# Antibody swaps against an HTH AraC/XylS-type domain

The target is an HTH araC/xylS-type domain-containing protein from Bacillota.

Target sequence: MLGEAVYIIQNQYSENLTLDDVARQVFISPYYLSHLFREELGVTFLEYLTRIRMEEAKRLLCDRSLTILDISARVGYEDPSYFSKVFKKNTGVSPNQYRK

Starting antibody Fv, numbered sequentially along each chain: VH: EVQLQESGPSLVKPSQTLSLTCSVTGDTEGLEIWSWIRKFPGNKLEYMGYIFYDGDTEYHPSLKSRISITRDTSKNQYYLQLNSVTTEDTATYYCASEHHPVWGAGTTVTVSS VL: DIVLTQSPATLSVTPGDSVSLSCRASQSVDSELHWYQQKSHESPRLLIKYANTRMSGIPSRFSGSGSGTDFTLSINSVETEDFGMYFCQQDYDDQLTFGGGTKLEIK

The two are predicted to dock like this:
């Protein structure tokens, strides 16, 4: 059940994926799924989704032909400024600084 | 959709602490970052800082010694405290979400004796 | 801090005129320069992100250009609802900063 939710996140992180979307796909309530993430993984759904997105962003930043706008969209953020703040929180540096 | 509303005193005396509340209603799913911005007389904007869903904060360096941004997730509220205010802190204060940026209506605070 | 200098400070025009607003950065911000509009008694609204990408719902008469240090917001055929303040904003470094604004007013 939680493993199925993790699989969905790993394959759909680039979309506008919500806790409700995942809960529907695994046939449980969003409340129960939120509880499972906390109890079994020690993180929230959003923290887990963000982690997956940031790992992919780090990989994409190695390709200097991609803009920050392109990368943010590919990992599921439509606002590059928002993406940059989340990236800095997770890595300690902005995307521009990371790729230097 | 999400709506933000600032509230707090409209008048604060110099050397006191300015305390404002941002009340958030609507669908906040996926929103990780909440910020405070102020607009001075003369239309100058200053980005004051922001708070993440987990309570981590980032502050403008010029304000770092006297600013505090906090939250109460059970009330869906975000708070701004600005210590030791002077007349230079007179401004309209806005809270905002950082995703598809949505700004509150703003609240005007005057600092005077 | 990266300083953004907007010019002119005030631009007086008649509806139907086309205008250009300038924003100059004290150092390169690549394309990480955004444009906001603020009308009287309203909160700021994001018009253009990343120098030239119009936000959803923003009329096509608004366009942005530039990179590095010199940026321009163009309004083709100003309408009466366009009067107000325009701000540029950068988020290239850790410090988000705004320009001083350009007031677009009716002549």

Every structure and outcome described here is computed, not measured.

## VH Ile33Lys, VH His100Lys and VL Asp94Thr

In the starting template, VH Ile33 packs against target Tyr82, Lys85 and Val86. VH His100 hydrogen-bonds to target Glu78, and VL Asp94 forms a salt bridge with target Lys88.

The triple mutant underperforms badly in silico, with no reliable docking arrangement. Placing a lysine beside target Lys85 and removing the charge partner of Lys88 are both plausible causes. The template stays.

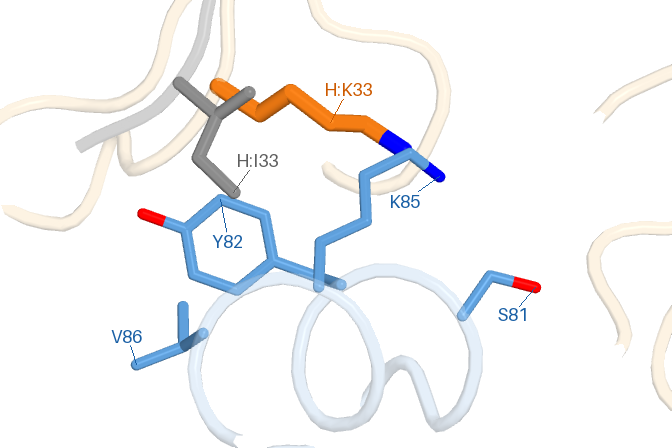
VH Ile33Lys laid onto the earlier pose, with the old side chain gray, the new one orange, and target Ser81, Tyr82, Lys85 and Val86 blue. The close-ups each come from a single predicted structure, whose polar contacts are dashed; only those that persist from model to model count as bonds in the text.

## VH Thr28Ser, VH Glu98Leu, VH His99Arg and VL Leu96Asp

VH Thr28 has no lasting target contact. In CDR-H3, Glu98 pairs with target Lys85 and, like VH His99, touches target Tyr82. VL Leu96 rests against Lys85.

The modelled interaction gets stronger, and this mutant becomes the template. VL Asp96 takes over the salt bridge to Lys85, while VH Leu98 packs against that lysine and VH Arg99 against Tyr82. The exchange may suit lysine, which has a hydrocarbon stem and a charged tip, though the swaps share the credit.

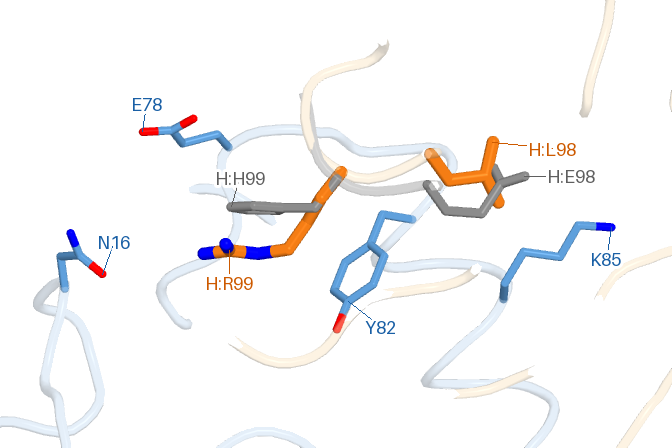
VH Glu98Leu and His99Arg with target Asn16, Glu78, Tyr82 and Lys85.

## VH Gly30Leu and VL Thr53His

VH Gly30 grazes target Leu46, and VL Thr53 grazes target Leu69.

The mutant performs about as well in silico as the template, which is kept. VL His53 packs on Leu69, while VH Leu30 finds no steady partner. Added bulk at these edges seems to bring little.

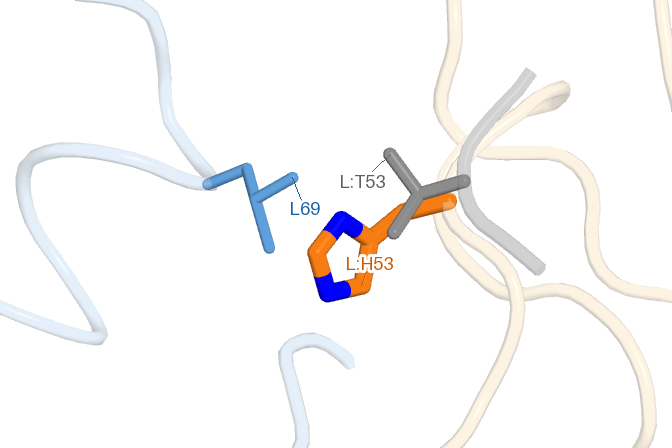
VL Thr53His beside target Leu69.

## VH Phe52Met

VH Phe52, in CDR-H2, lies against target Lys85 and Lys89.

With methionine there, the modelled interaction gets much weaker and no dependable pose emerges. A flat, rigid ring probably supports the lysine stems in a way a flexible chain cannot, so hydrophobicity alone seems insufficient. Phenylalanine stays.

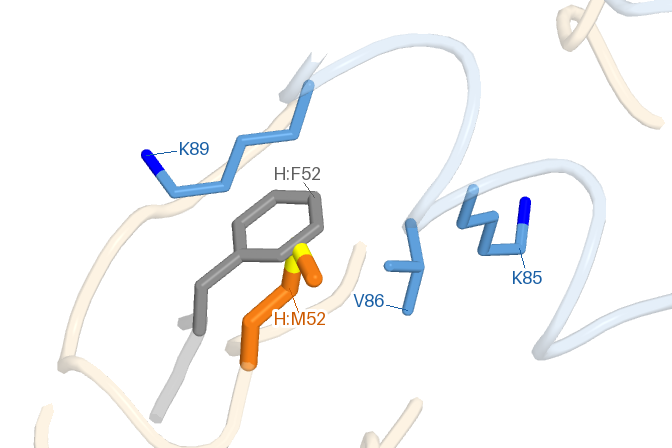
VH Phe52Met with target Lys85, Val86 and Lys89.

## VH Ile33Asp

In the current template, VH Ile33 of CDR-H1 contacts target Tyr82 and Lys85.

This mutant underperforms in silico and is dropped. VH Asp33 still touches Tyr82 but loses Lys85 instead of forming a salt bridge, and nearby VH Leu31 loses its contacts with target Leu46 and Tyr82. The site appears to prefer nonpolar packing, even beside a lysine.

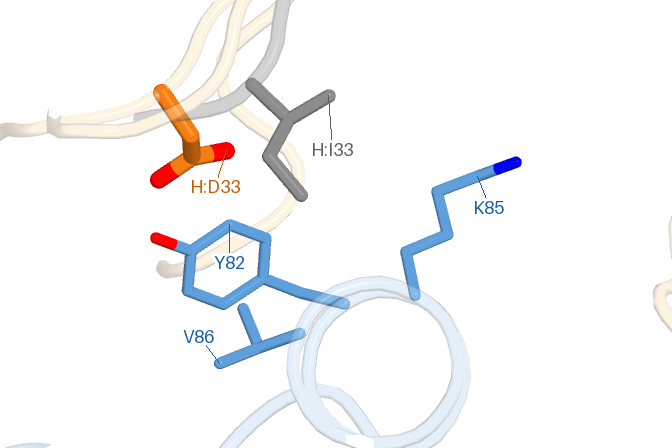
VH Ile33Asp with target Tyr82, Lys85 and Val86.

## VL Asn52Ser

VL Asn52, in CDR-L2, makes no steady contact with the target.

The serine mutant outperforms the template in silico and replaces it. VL Ser52 has no target partner either, although VH Tyr53 moves from target Lys89 to Leu46. These contacts do not explain the gain.

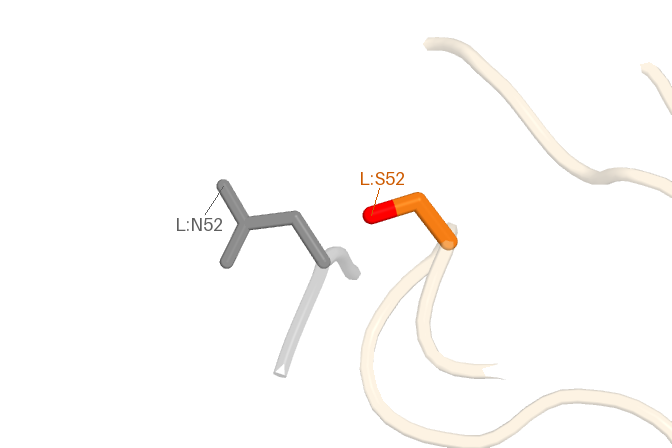
VL Asn52Ser, with no target residue close enough to draw.

## VH Phe52Glu and VL Asp93His

VH Phe52 packs on target Lys85 and Lys89, while VL Asp93 only brushes target Ser94.

The mutant underperforms severely in silico, cannot be docked with confidence and is discarded. Glutamate might look a natural partner for lysines, but, as with methionine, losing the ring is the likely problem. The VL swap may also contribute.

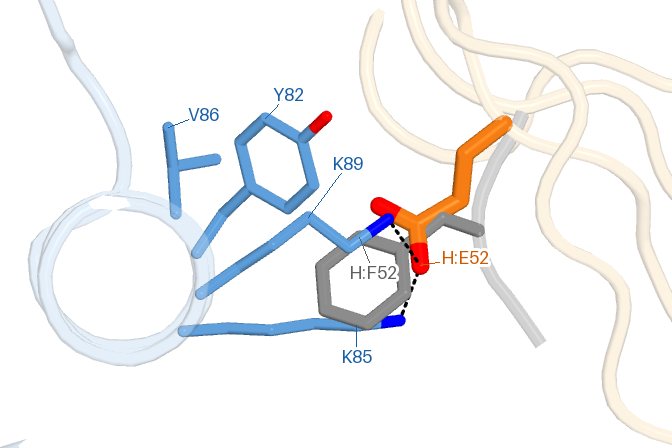
VH Phe52Glu with target Tyr82, Lys85, Val86 and Lys89.

## VH Arg99His

This swap restores the starting residue where VH Arg99 leans on target Tyr82.

The modelled interaction gets weaker, so arginine stays. Histidine still reaches Tyr82, but VH Tyr53 loses target Leu46 and VL Tyr50 loses a hydrogen bond to target Ser81. The longer arginine may help seat the surrounding loops, and it probably contributed to the earlier gain.

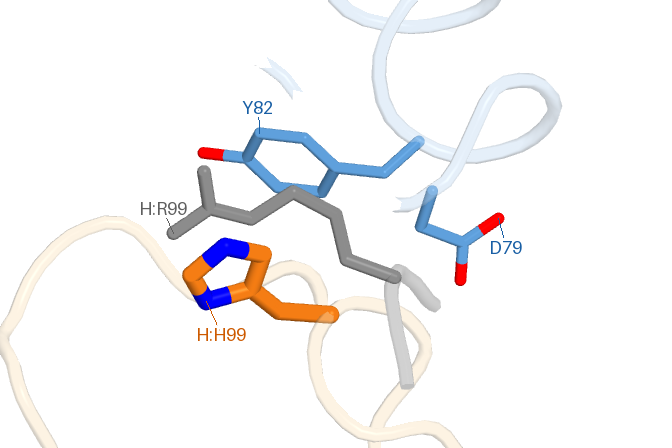
VH Arg99His with target Asp79 and Tyr82, the old binder laid onto the new pose.

## VH Leu98Pro, VH Arg99Gly, VL Ser52Asn and VL Asp96Leu

VH Leu98 and Arg99 pack on target Lys85 and Tyr82, respectively. VL Asp96 pairs with Lys85, and VL Ser52 has no partner.

In silico, the mutant underperforms the template, which stands. The pose shifts, VH Pro98 and Gly99 only skim the target, and VL Leu96 touches Lys85 without a salt bridge. Lost packing and charge pairing are likely causes, although the helpful VL Ser52 is gone too.

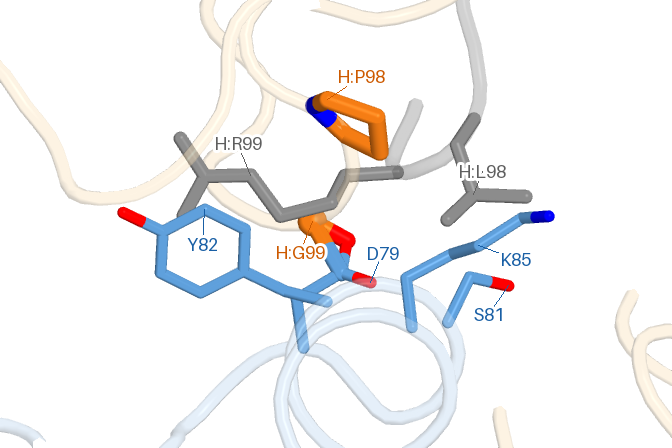
VH Leu98Pro and Arg99Gly with target Asp79, Ser81, Tyr82 and Lys85.

## VH Leu31Phe, VH Phe52Glu, VL Glu32Leu and VL His34Thr

VH Leu31 touches target Leu46 and makes a backbone hydrogen bond with Tyr82, while VH Phe52 covers target Lys85 and Lys89. VL Glu32 contacts target Ile68 and hydrogen-bonds to Asn96. VL His34 grazes target Ser81.

The modelled interaction gets far weaker, leaving no credible pose, and the template is unchanged. Blame cannot be divided, but removing VH Phe52 again coincides with a large loss.

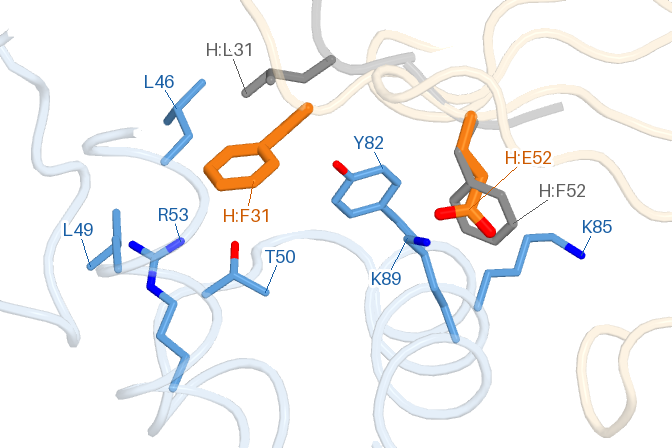
VH Leu31Phe and Phe52Glu with target residues including Leu46, Tyr82, Lys85 and Lys89.

## VH Gly30Thr and VH Asp56Tyr

VH Gly30 now has no steady partner, whereas VH Asp56 forms a salt bridge with target Lys89.

This mutant outperforms in silico and becomes the template. VH Tyr56 packs on Lys89, and VH Thr30 makes no lasting contact. The pose shifts, bringing VH Phe52 onto target Val86, VH Glu58 onto target Lys88, and VH Arg99 into a salt bridge with target Asp79. A ring along the lysine stem may more than repay the lost charge pair, though neither swap is tested alone.

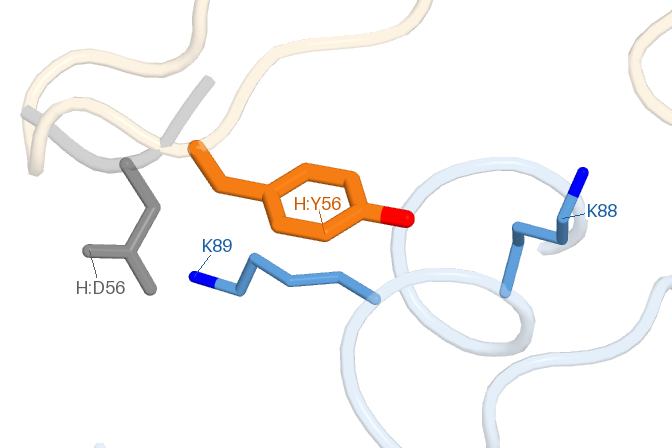
VH Asp56Tyr with target Lys88 and Lys89.

## VH Ile33Pro, VH His100Asn and VL Tyr50His

VH Ile33 packs on target Tyr82 and Lys85, and VH His100 no longer has a steady contact. VL Tyr50 hydrogen-bonds to target Asp79 and rests on Pro80.

The modelled interaction gets stronger, and all three swaps enter the template. VH Pro33 keeps isoleucine's contacts, VH Asn100 has no partner, and VL His50 only brushes Asp79 and Pro80. The salt bridge from VH Arg99 to Asp79 disappears. Proline may stiffen the loop while staying nonpolar, but the contacts alone do not account for the gain.

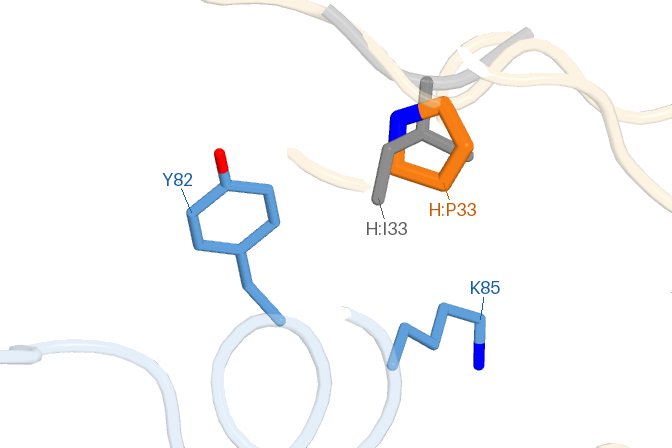
VH Ile33Pro with target Tyr82 and Lys85.

## VL Asp91Asn

VL Asp91, in CDR-L3, touches and hydrogen-bonds to target Ser81.

The modelled interaction is essentially unchanged, so the template is retained. VL Asn91 keeps these contacts and adds a backbone hydrogen bond with Ser81. Hydrogen bonding, more than charge, seems to matter here.

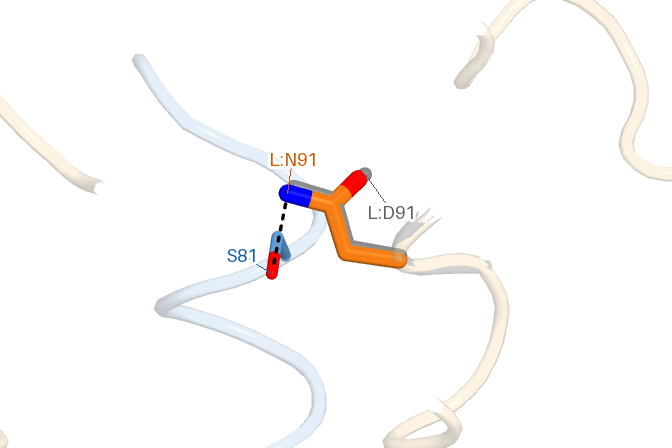
VL Asp91Asn beside target Ser81.

## VH Tyr50Trp and VH Tyr56Thr

VH Tyr50 lies against target Lys85, and VH Tyr56 against target Lys89.

The pair underperforms in silico, and both tyrosines stay. Each new residue still touches the same lysine. Threonine may cover too little of it, or tryptophan may crowd its site, but the two effects cannot be separated.

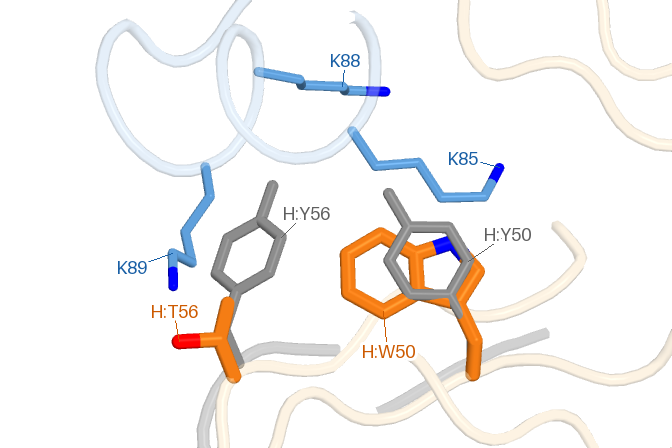
VH Tyr56Thr and Tyr50Trp with target Lys85, Lys88 and Lys89.

## VL Asp30Asn

VL Asp30, in CDR-L1, lightly touches target Thr67 and Ile68.

Mutant and template are about level in silico, and the swap is not adopted. VL Asn30 grazes only Thr67, suggesting that this peripheral charge matters little.

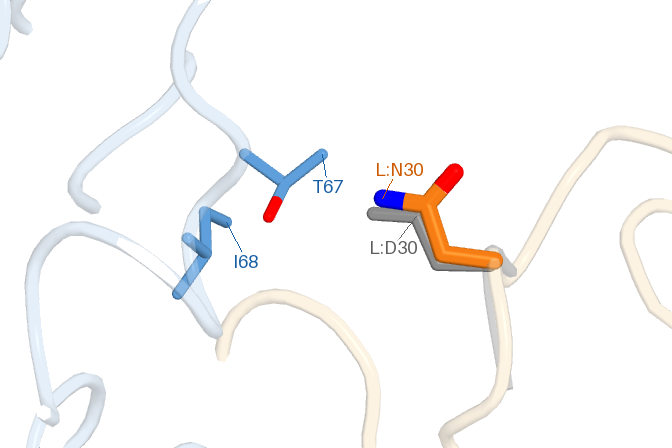
VL Asp30Asn with target Thr67 and Ile68.

## VH Phe52Tyr and VL His50Tyr

VH Phe52 now nestles among target Tyr82, Lys85, Val86 and Lys89. VL His50 skims target Asp79 and Pro80.

The modelled interaction gets much weaker, and the template holds. VL Tyr50 regains its contacts with Asp79 and Pro80, but VH Tyr52 keeps only Lys89. Because earlier templates tolerate VL Tyr50, the likelier cause is the added hydroxyl at VH 52, which may not fit this snug, largely nonpolar site.

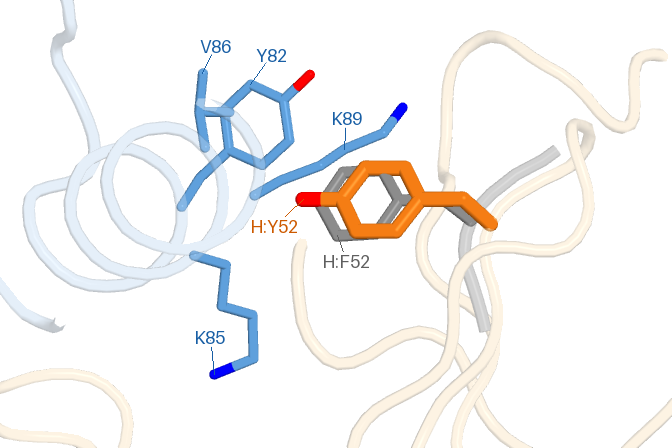
VH Phe52Tyr with target Tyr82, Lys85, Val86 and Lys89.

## What this target wants from a binder

The best design is the template established by VH Ile33Pro, VH His100Asn and VL Tyr50His. It far outperforms the starting antibody in silico, with a confidently predicted interface.

Its sequence: VH: EVQLQESGPSLVKPSQTLSLTCSVTGDSETLEPWSWIRKFPGNKLEYMGYIFYDGYTEYHPSLKSRISITRDTSKNQYYLQLNSVTTEDTATYYCASLRNPVWGAGTTVTVSS VL: DIVLTQSPATLSVTPGDSVSLSCRASQSVDSELHWYQQKSHESPRLLIKHASTRMSGIPSRFSGSGSGTDFTLSINSVETEDFGMYFCQQDYDDQDTFGGGTKLEIK

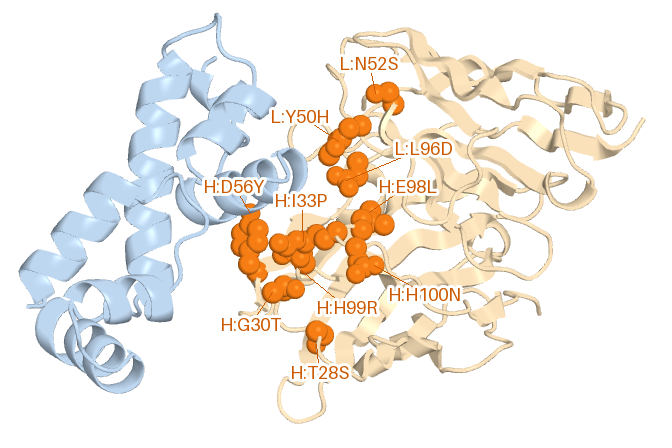
The final complex, with the target pale blue, the binder pale orange, and side chains that differ from the start as orange spheres.

The predictions favor a binder centered on the target helix bearing Tyr82, Lys85, Val86, Lys88 and Lys89. Nonpolar and aromatic side chains cover this surface: phenylalanine above all at VH 52, proline or isoleucine at VH 33, and tyrosines at VH 50 and 56. Against target Tyr82, arginine is preferred to histidine at VH 99.

Acidic residues meet the lysine tips. VL Asp96 pairs with target Lys85, VL Asp94 with Lys85 and Lys88, VH Glu58 with Lys88, and VH Asp54 with Lys89. Target Ser81 accepts either aspartate or asparagine at VL 91, while VL Tyr92 and Asp93 contact target Ile68 and Asn96.

The predictions argue against replacing VH Phe52, even conservatively, placing a charge at VH 33, or stripping away the CDR-H3 packing and the VL Asp96 salt bridge together.